Reshaping a nanobody against a thioredoxin-like protein

The surface this nanobody covers is a strand, a loop and the final helix of a thioredoxin-like fold domain-containing protein from Methanococcus voltae. Glutamates are scattered across it, with hydrophobic side chains between them.

The target sequence: MSSKLVFKVYGLGCASCNKLFKDLNDAISDLKEAELKDYETEVLKVEDPKEIFKDVLNIPGLAINDEIMFEQEKPDKKQLIELIKEYLATEN

The starting nanobody: QVQLQESGGGLVQAGGSLRLSCAASGITIIRAILAWYRQTPGKQRERIAIIRRNGRTKYVDSVKGRFTISRDDAKNTMYLQMNSLIPEDTAVYYCNLFRFARGRFQHFWGRGTQVTVSS

Computed backbone of the complex, before any changes:
Amino acid sequence: MSSKLVFKVYGLGCASCNKLFKDLNDAISDLKEAELKDYETEVLKVEDPKEIFKDVLNIPGLAINDEIMFEQEKPDKKQLIELIKEYLATEN
Amino acid sequence: QVQLQESGGGLVQAGGSLRLSCAASGITIIRAILAWYRQTPGKQRERIAIIRRNGRTKYVDSVKGRFTISRDDAKNTMYLQMNSLIPEDTAVYYCNLFRFARGRFQHFWGRGTQVTVSS
Repeated sequence: MSSKLVFKVYGLGCASCNKLFKDLNDAISDLKEAELKDYETEVLKVEDPKEIFKDVLNIPGLAINDEIMFEQEKPDKKQLIELIKEYLATEN
Repeated sequence: QVQLQESGGGLVQAGGSLRLSCAASGITIIRAILAWYRQTPGKQRERIAIIRRNGRTKYVDSVKGRFTISRDDAKNTMYLQMNSLIPEDTAVYYCNLFRFARGRFQHFWGRGTQVTVSS
């Protein structure tokens, strides 16, 4: 199984997109000694409109290992923690 | 309202094949992760196959190479092709749809369909 998770945050630099990026990094940090302890993590911003609209129709969006988890959503840190936990449960 | 309806279960001889279908209504499967579970009496429900929005699949070892999960987003239906069936595959099979929407996970379950494999 992969031991690496690549998170892509889709956005054009708006306040909602920047908050998602911050909340995601905070969520990952909270999980690094727990559910993510055996994972290498990387968080990327995708801000080129041509690249964004290959994957999603609406922003902000999030992908994990190129699977689109949502678009046009603004989950907070707590909701992102639950999203990551559920993703890991379905990978096993 | 959201409904998942399994079909295609039944009685089959060992070595035989069945194809299960799960038709969704009231929700599109396009934005969902789809899975098949099975349960025998006295045991916990076990996820045996999962298919993601991008088509990537995973299986438990006991069904790998024999079972194939697939999705037809245009027909709003997912499938489980079961080949080389053995009596140990006897169980109630449930389809499961889940997605992240409105800031939370939403899980939907079918009622289940019985599969019985005789020796």

Residues are numbered sequentially along each chain, with no antibody numbering scheme. All structures are predicted, and every effect on binding is computed from them rather than measured. Each mutant is made from, and compared with, the baseline, the best design so far.

Binder K58, in CDR2, rests on target E91 and hydrogen-bonds to its backbone. Would K58R outcompete the baseline?

Result: Plausibly not; the predictions look evenly matched. Arginine keeps the hydrogen bond and leans on target N92 instead, so either basic side chain seems to serve.

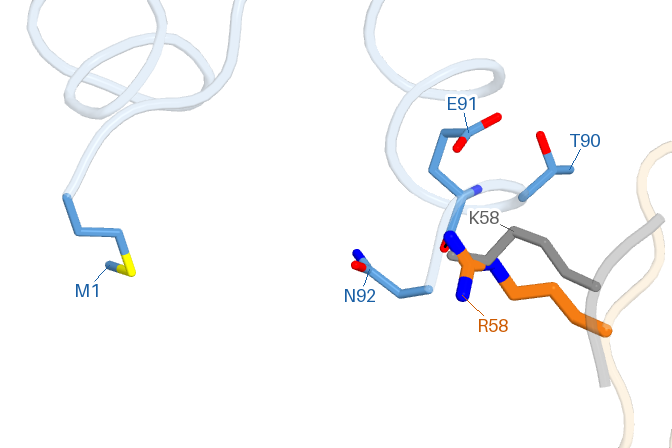
K58R near target T90, E91 and N92, with the old side chain gray, the new one orange and target residues blue. Dashes in these pictures mark polar contacts in a single prediction; the text follows the consensus of the predictions, so the two can differ.

Binder R52, in CDR2, forms salt bridges with target E67 and E91, hydrogen-bonds to T90 and lies against Y87. Is R52K a gain, a loss or neutral?

Result: Neutral, as modelled. Lysine gives up the Y87 contact but keeps both salt bridges and the hydrogen bond, which are probably what count.

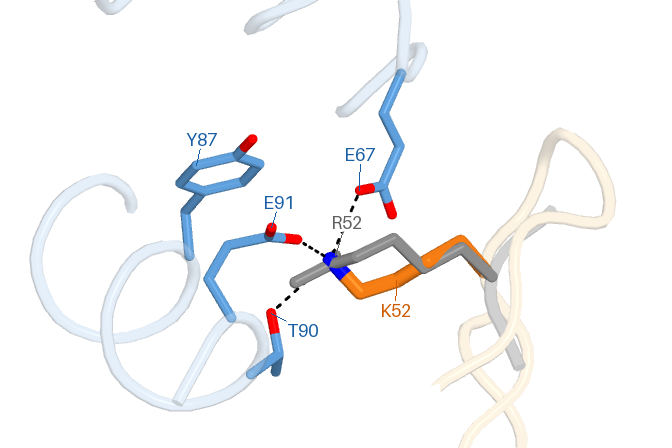
R52K among target E67, Y87, T90 and E91.

Binder G103, in CDR3, hydrogen-bonds through its backbone to target Q79. Does G103T push affinity up or down?

Result: Neither, the prediction suggests. The backbone now bonds to target E73 too, and a few contacts appear elsewhere, but binder R56 loses its salt bridge to target E67. These shifts may cancel.

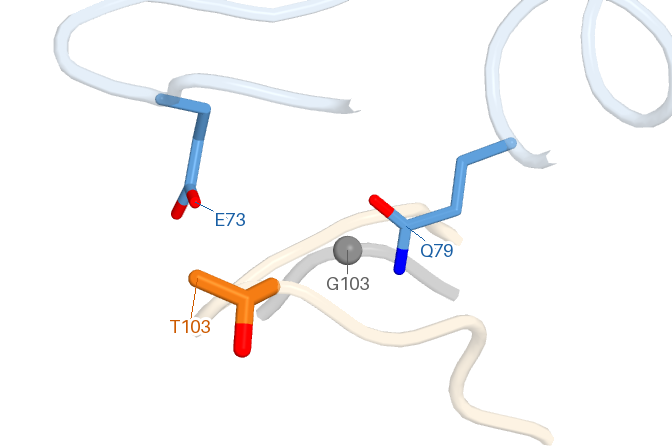
G103T beside target E73 and Q79.

Return to binder K58 and its hold on target E91. What verdict would you give K58F?

Result: Neutral; predicted binding is flat. The ring lies against target E91 and N92 without the hydrogen bond, so neither that bond nor the positive charge appears essential.

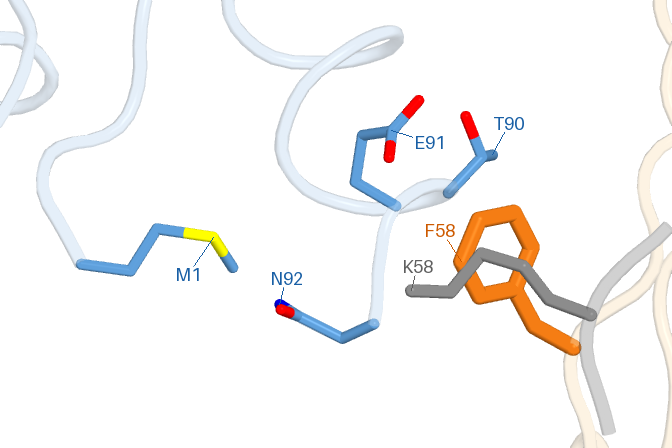
K58F near target T90, E91 and N92.

Binder R53, in CDR2, pairs with target E67 and touches M69. Its loop neighbor R56 pairs with target E67 and E91, while binder G103 bonds to target Q79. Is the effect of R53E/R56N/G103S positive, negative or null?

Result: Negative in the prediction, and the mutant cannot be placed reliably on the target. Removing two positive charges and adding a negative one probably suits this acidic patch poorly, though no single replacement can be blamed.

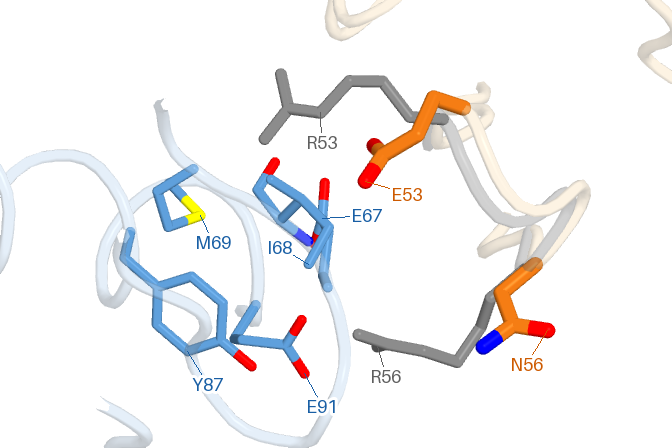
R53E/R56N laid onto the earlier design's pose, with target E67, M69 and E91.

Binder N54, in CDR2, only grazes target D66 and E67. Would N54G beat the baseline?

Result: Plausibly not; the two are computed to be about level. Glycine makes no lasting contact, and there was apparently little to lose.

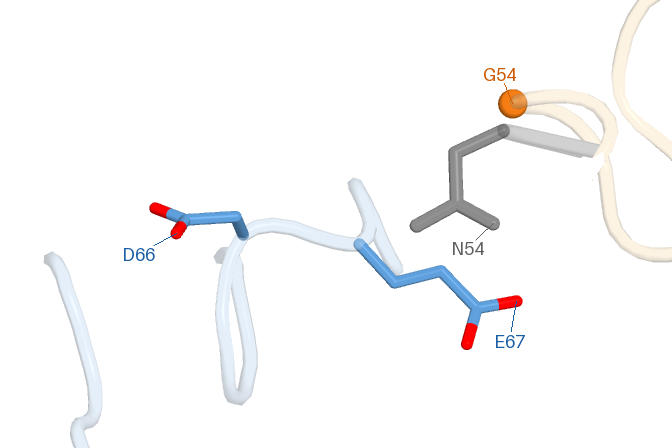
N54G near target D66 and E67.

Consider binder R52 again, spanning target E67 and E91 and touching Y87 and T90. How would you label R52Y: gain, loss or neutral?

Result: A large predicted loss, with no dependable binding geometry. Since lysine is tolerated here, the likely need is a flexible positive side chain between the two glutamates, which a rigid, neutral ring cannot supply.

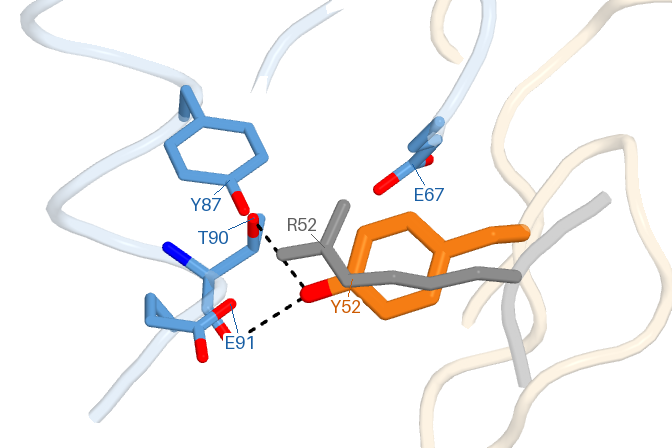
R52Y with target E67, Y87, T90 and E91.

Binder F100, in CDR3, nestles against target F70, P75 and L83. Binder R56 and G103 hold their salt bridges and backbone bond, respectively. Which way does R56H/F100A/G103D move affinity?

Result: Far down, by prediction, and the pose becomes uncertain. The mutant removes a hydrophobic ring, gives up an arginine and brings an acid toward an acidic surface. Any of these could contribute.

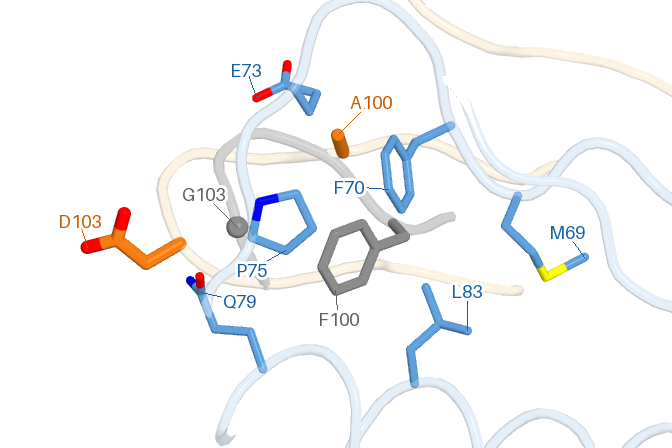
F100A/G103D with target F70, E73, P75, Q79 and L83.

Binder T28, in CDR1, has no lasting target contact, F98 in CDR3 rests on target T90, and R52 links target E67 and E91. What is your verdict on T28S/R52Y/F98T?

Result: Unfavorable; predicted binding falls, again without a trustworthy pose. R52Y alone is damaging enough to account for this, so we learn little about the other two replacements.

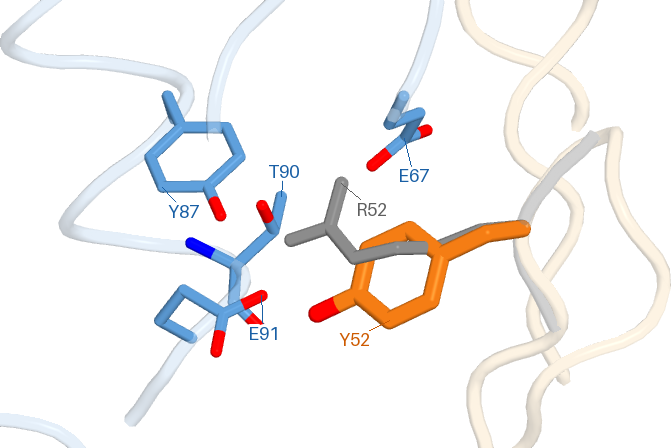
R52Y laid onto the earlier design's pose, with target E67, Y87, T90 and E91.

Binder F105, in CDR3, lies on L83 and E86 of the target's final helix. Is the effect of F105W positive, negative or null?

Result: Positive, as computed, and this becomes the baseline. Tryptophan keeps both contacts, reaches target Y87 and hydrogen-bonds to the helix backbone at E82 and L83. A broader ring with an NH donor seems to outweigh two losses elsewhere: the salt bridge from binder R56 to target E67, and the bond from binder G103 to target Q79.

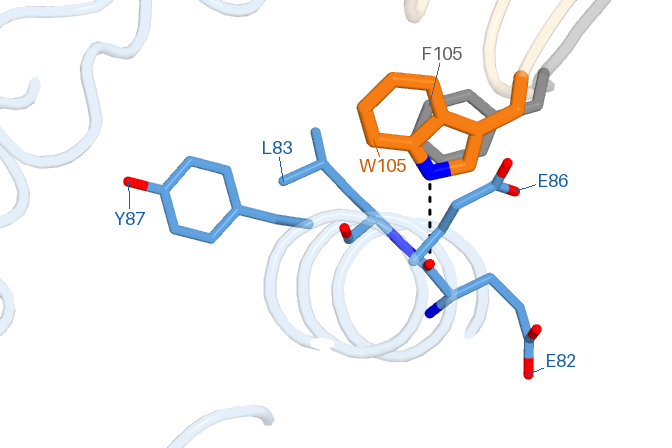
F105W against target E82, L83, E86 and Y87.

In this baseline, binder R53 lies against target E67 and I68 without a salt bridge. Would R53Q outcompete it?

Result: Yes, the prediction says it would, and Q53 joins W105 in the baseline. Residue 53 now hydrogen-bonds through its backbone to target E67 and also bonds to the backbone of target I68. A shorter, neutral amide may fit this strand better than an arginine whose charge has no close partner.

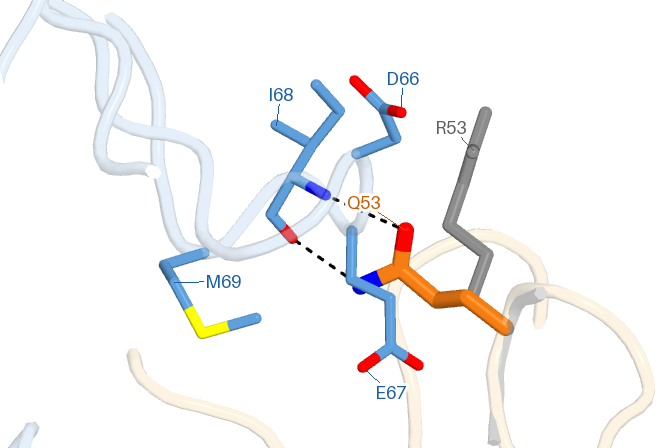
R53Q beside target E67, I68 and M69.

Binder K58 now rests on target N92. Is K58E a gain, a loss or neutral?

Result: A predicted loss. The new carboxylate sits close to target E91. Arginine and phenylalanine were both accepted earlier, so repulsion is a likelier cause than the missing lysine.

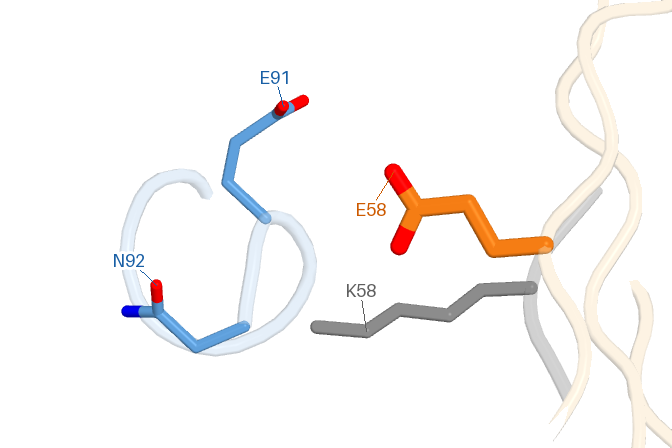
K58E near target E91 and N92.

Binder I33, in CDR1, just brushes target T90, R99 in CDR3 has no steady partner, and F100 sits on target F70, P75 and L83. Does I33S/R99L/F100W send affinity up or down?

Result: Up, as modelled, and all three replacements enter the baseline. W100 keeps the old contacts, adds target Q79 and hydrogen-bonds to target E73, while binder G103 regains its bond to Q79. Binder S33 and L99 make no steady target contact. The tryptophan is the most visible explanation, but it is not tested alone.

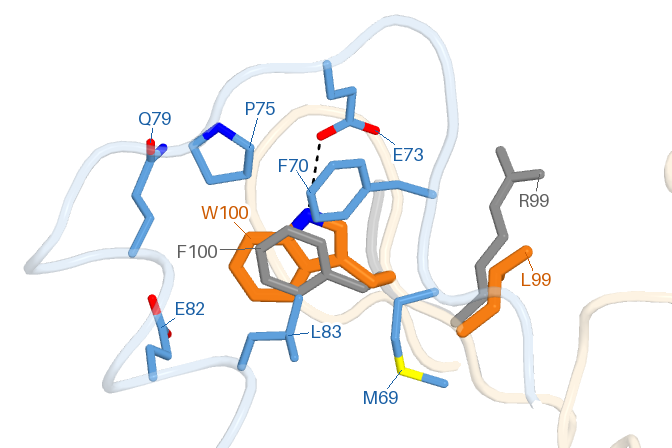
F100W/R99L with target F70, E73, P75, Q79 and L83.

Binder R56 now has one salt bridge, to target E91. What verdict does R56Y deserve?

Result: Unfavorable; computed binding drops. Tyrosine hardly reaches E91, and a new contact between binder K58 and target N92 apparently cannot make up for the lost charge pair.

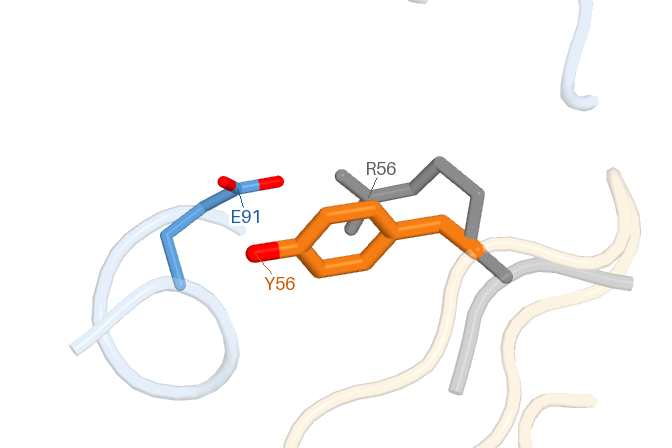
R56Y near target E91.

Binder Q53 lies along target E67 and I68, bonding to the I68 backbone. Is the effect of Q53E positive, negative or null?

Result: Negative, by prediction. Glutamate keeps the bond to I68, and binder S33, N54 and R56 even gain hydrogen bonds, but it puts a negative charge beside target E67. With the shape almost unchanged, repulsion is the probable cause.

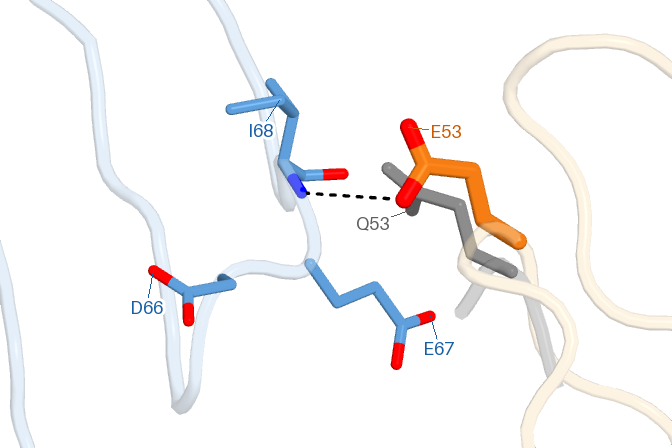
Q53E beside target D66, E67 and I68.

Binder R31, in CDR1, pairs with target E71, touches I68 and bonds to the D55 backbone. Binder Q53 holds the target's strand, and W105 holds its helix. Would R31Y/Q53R/W105F outcompete the baseline?

Result: No, it is predicted to lose by a wide margin. Y31 has no steady contact, R53 keeps target I68 but not E67, and F105 loses target Y87 and the helix hydrogen bonds. Binder N54 and H107 also let go of target E67 and E86, respectively. Two earlier gains are reversed together, so the cost of R31Y itself is unknown.

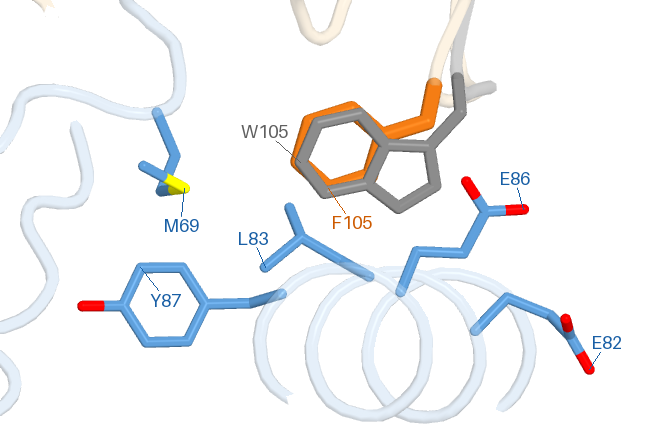
W105F with target E82, L83, E86 and Y87.

The best design overall carries I33S/R53Q/R99L/F100W/F105W. It is predicted to bind far better than the starting nanobody, with a confidently modelled interface.

Its sequence: QVQLQESGGGLVQAGGSLRLSCAASGITIIRASLAWYRQTPGKQRERIAIIRQNGRTKYVDSVKGRFTISRDDAKNTMYLQMNSLIPEDTAVYYCNLFLWARGRWQHFWGRGTQVTVSS

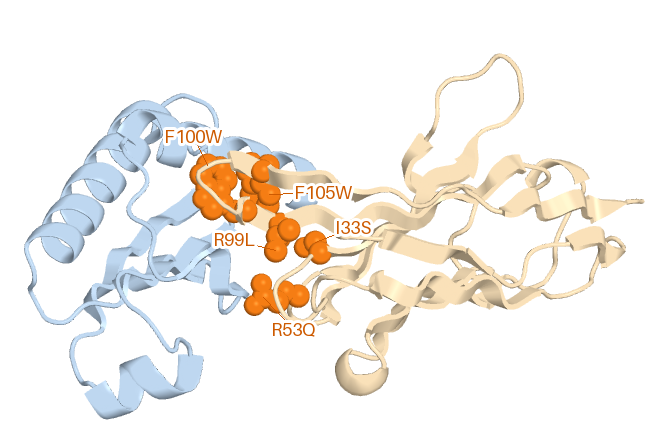
The final complex, with the target pale blue, the binder pale orange and side chains that differ from the start as orange spheres.

What, then, does this target want from a binder? The predictions favor positive side chains facing its glutamates: arginine or lysine at binder 52, between target E67 and E91, and arginine at 56, toward E91. Binder R31 pairs with target E71, though its worth is not isolated. At binder 53, along the target's strand, they favor neutral glutamine over arginine or glutamate.

In CDR3 they favor large rings that also donate hydrogen bonds: tryptophan at 105 against the target's helix and, less certainly, at 100 over target F70, P75 and L83. Binder 54, 58 and 103 show some latitude. The changes to avoid are acids at binder 53 or 58, next to target glutamates, and tyrosine in place of the salt-bridging residues at 52 or 56.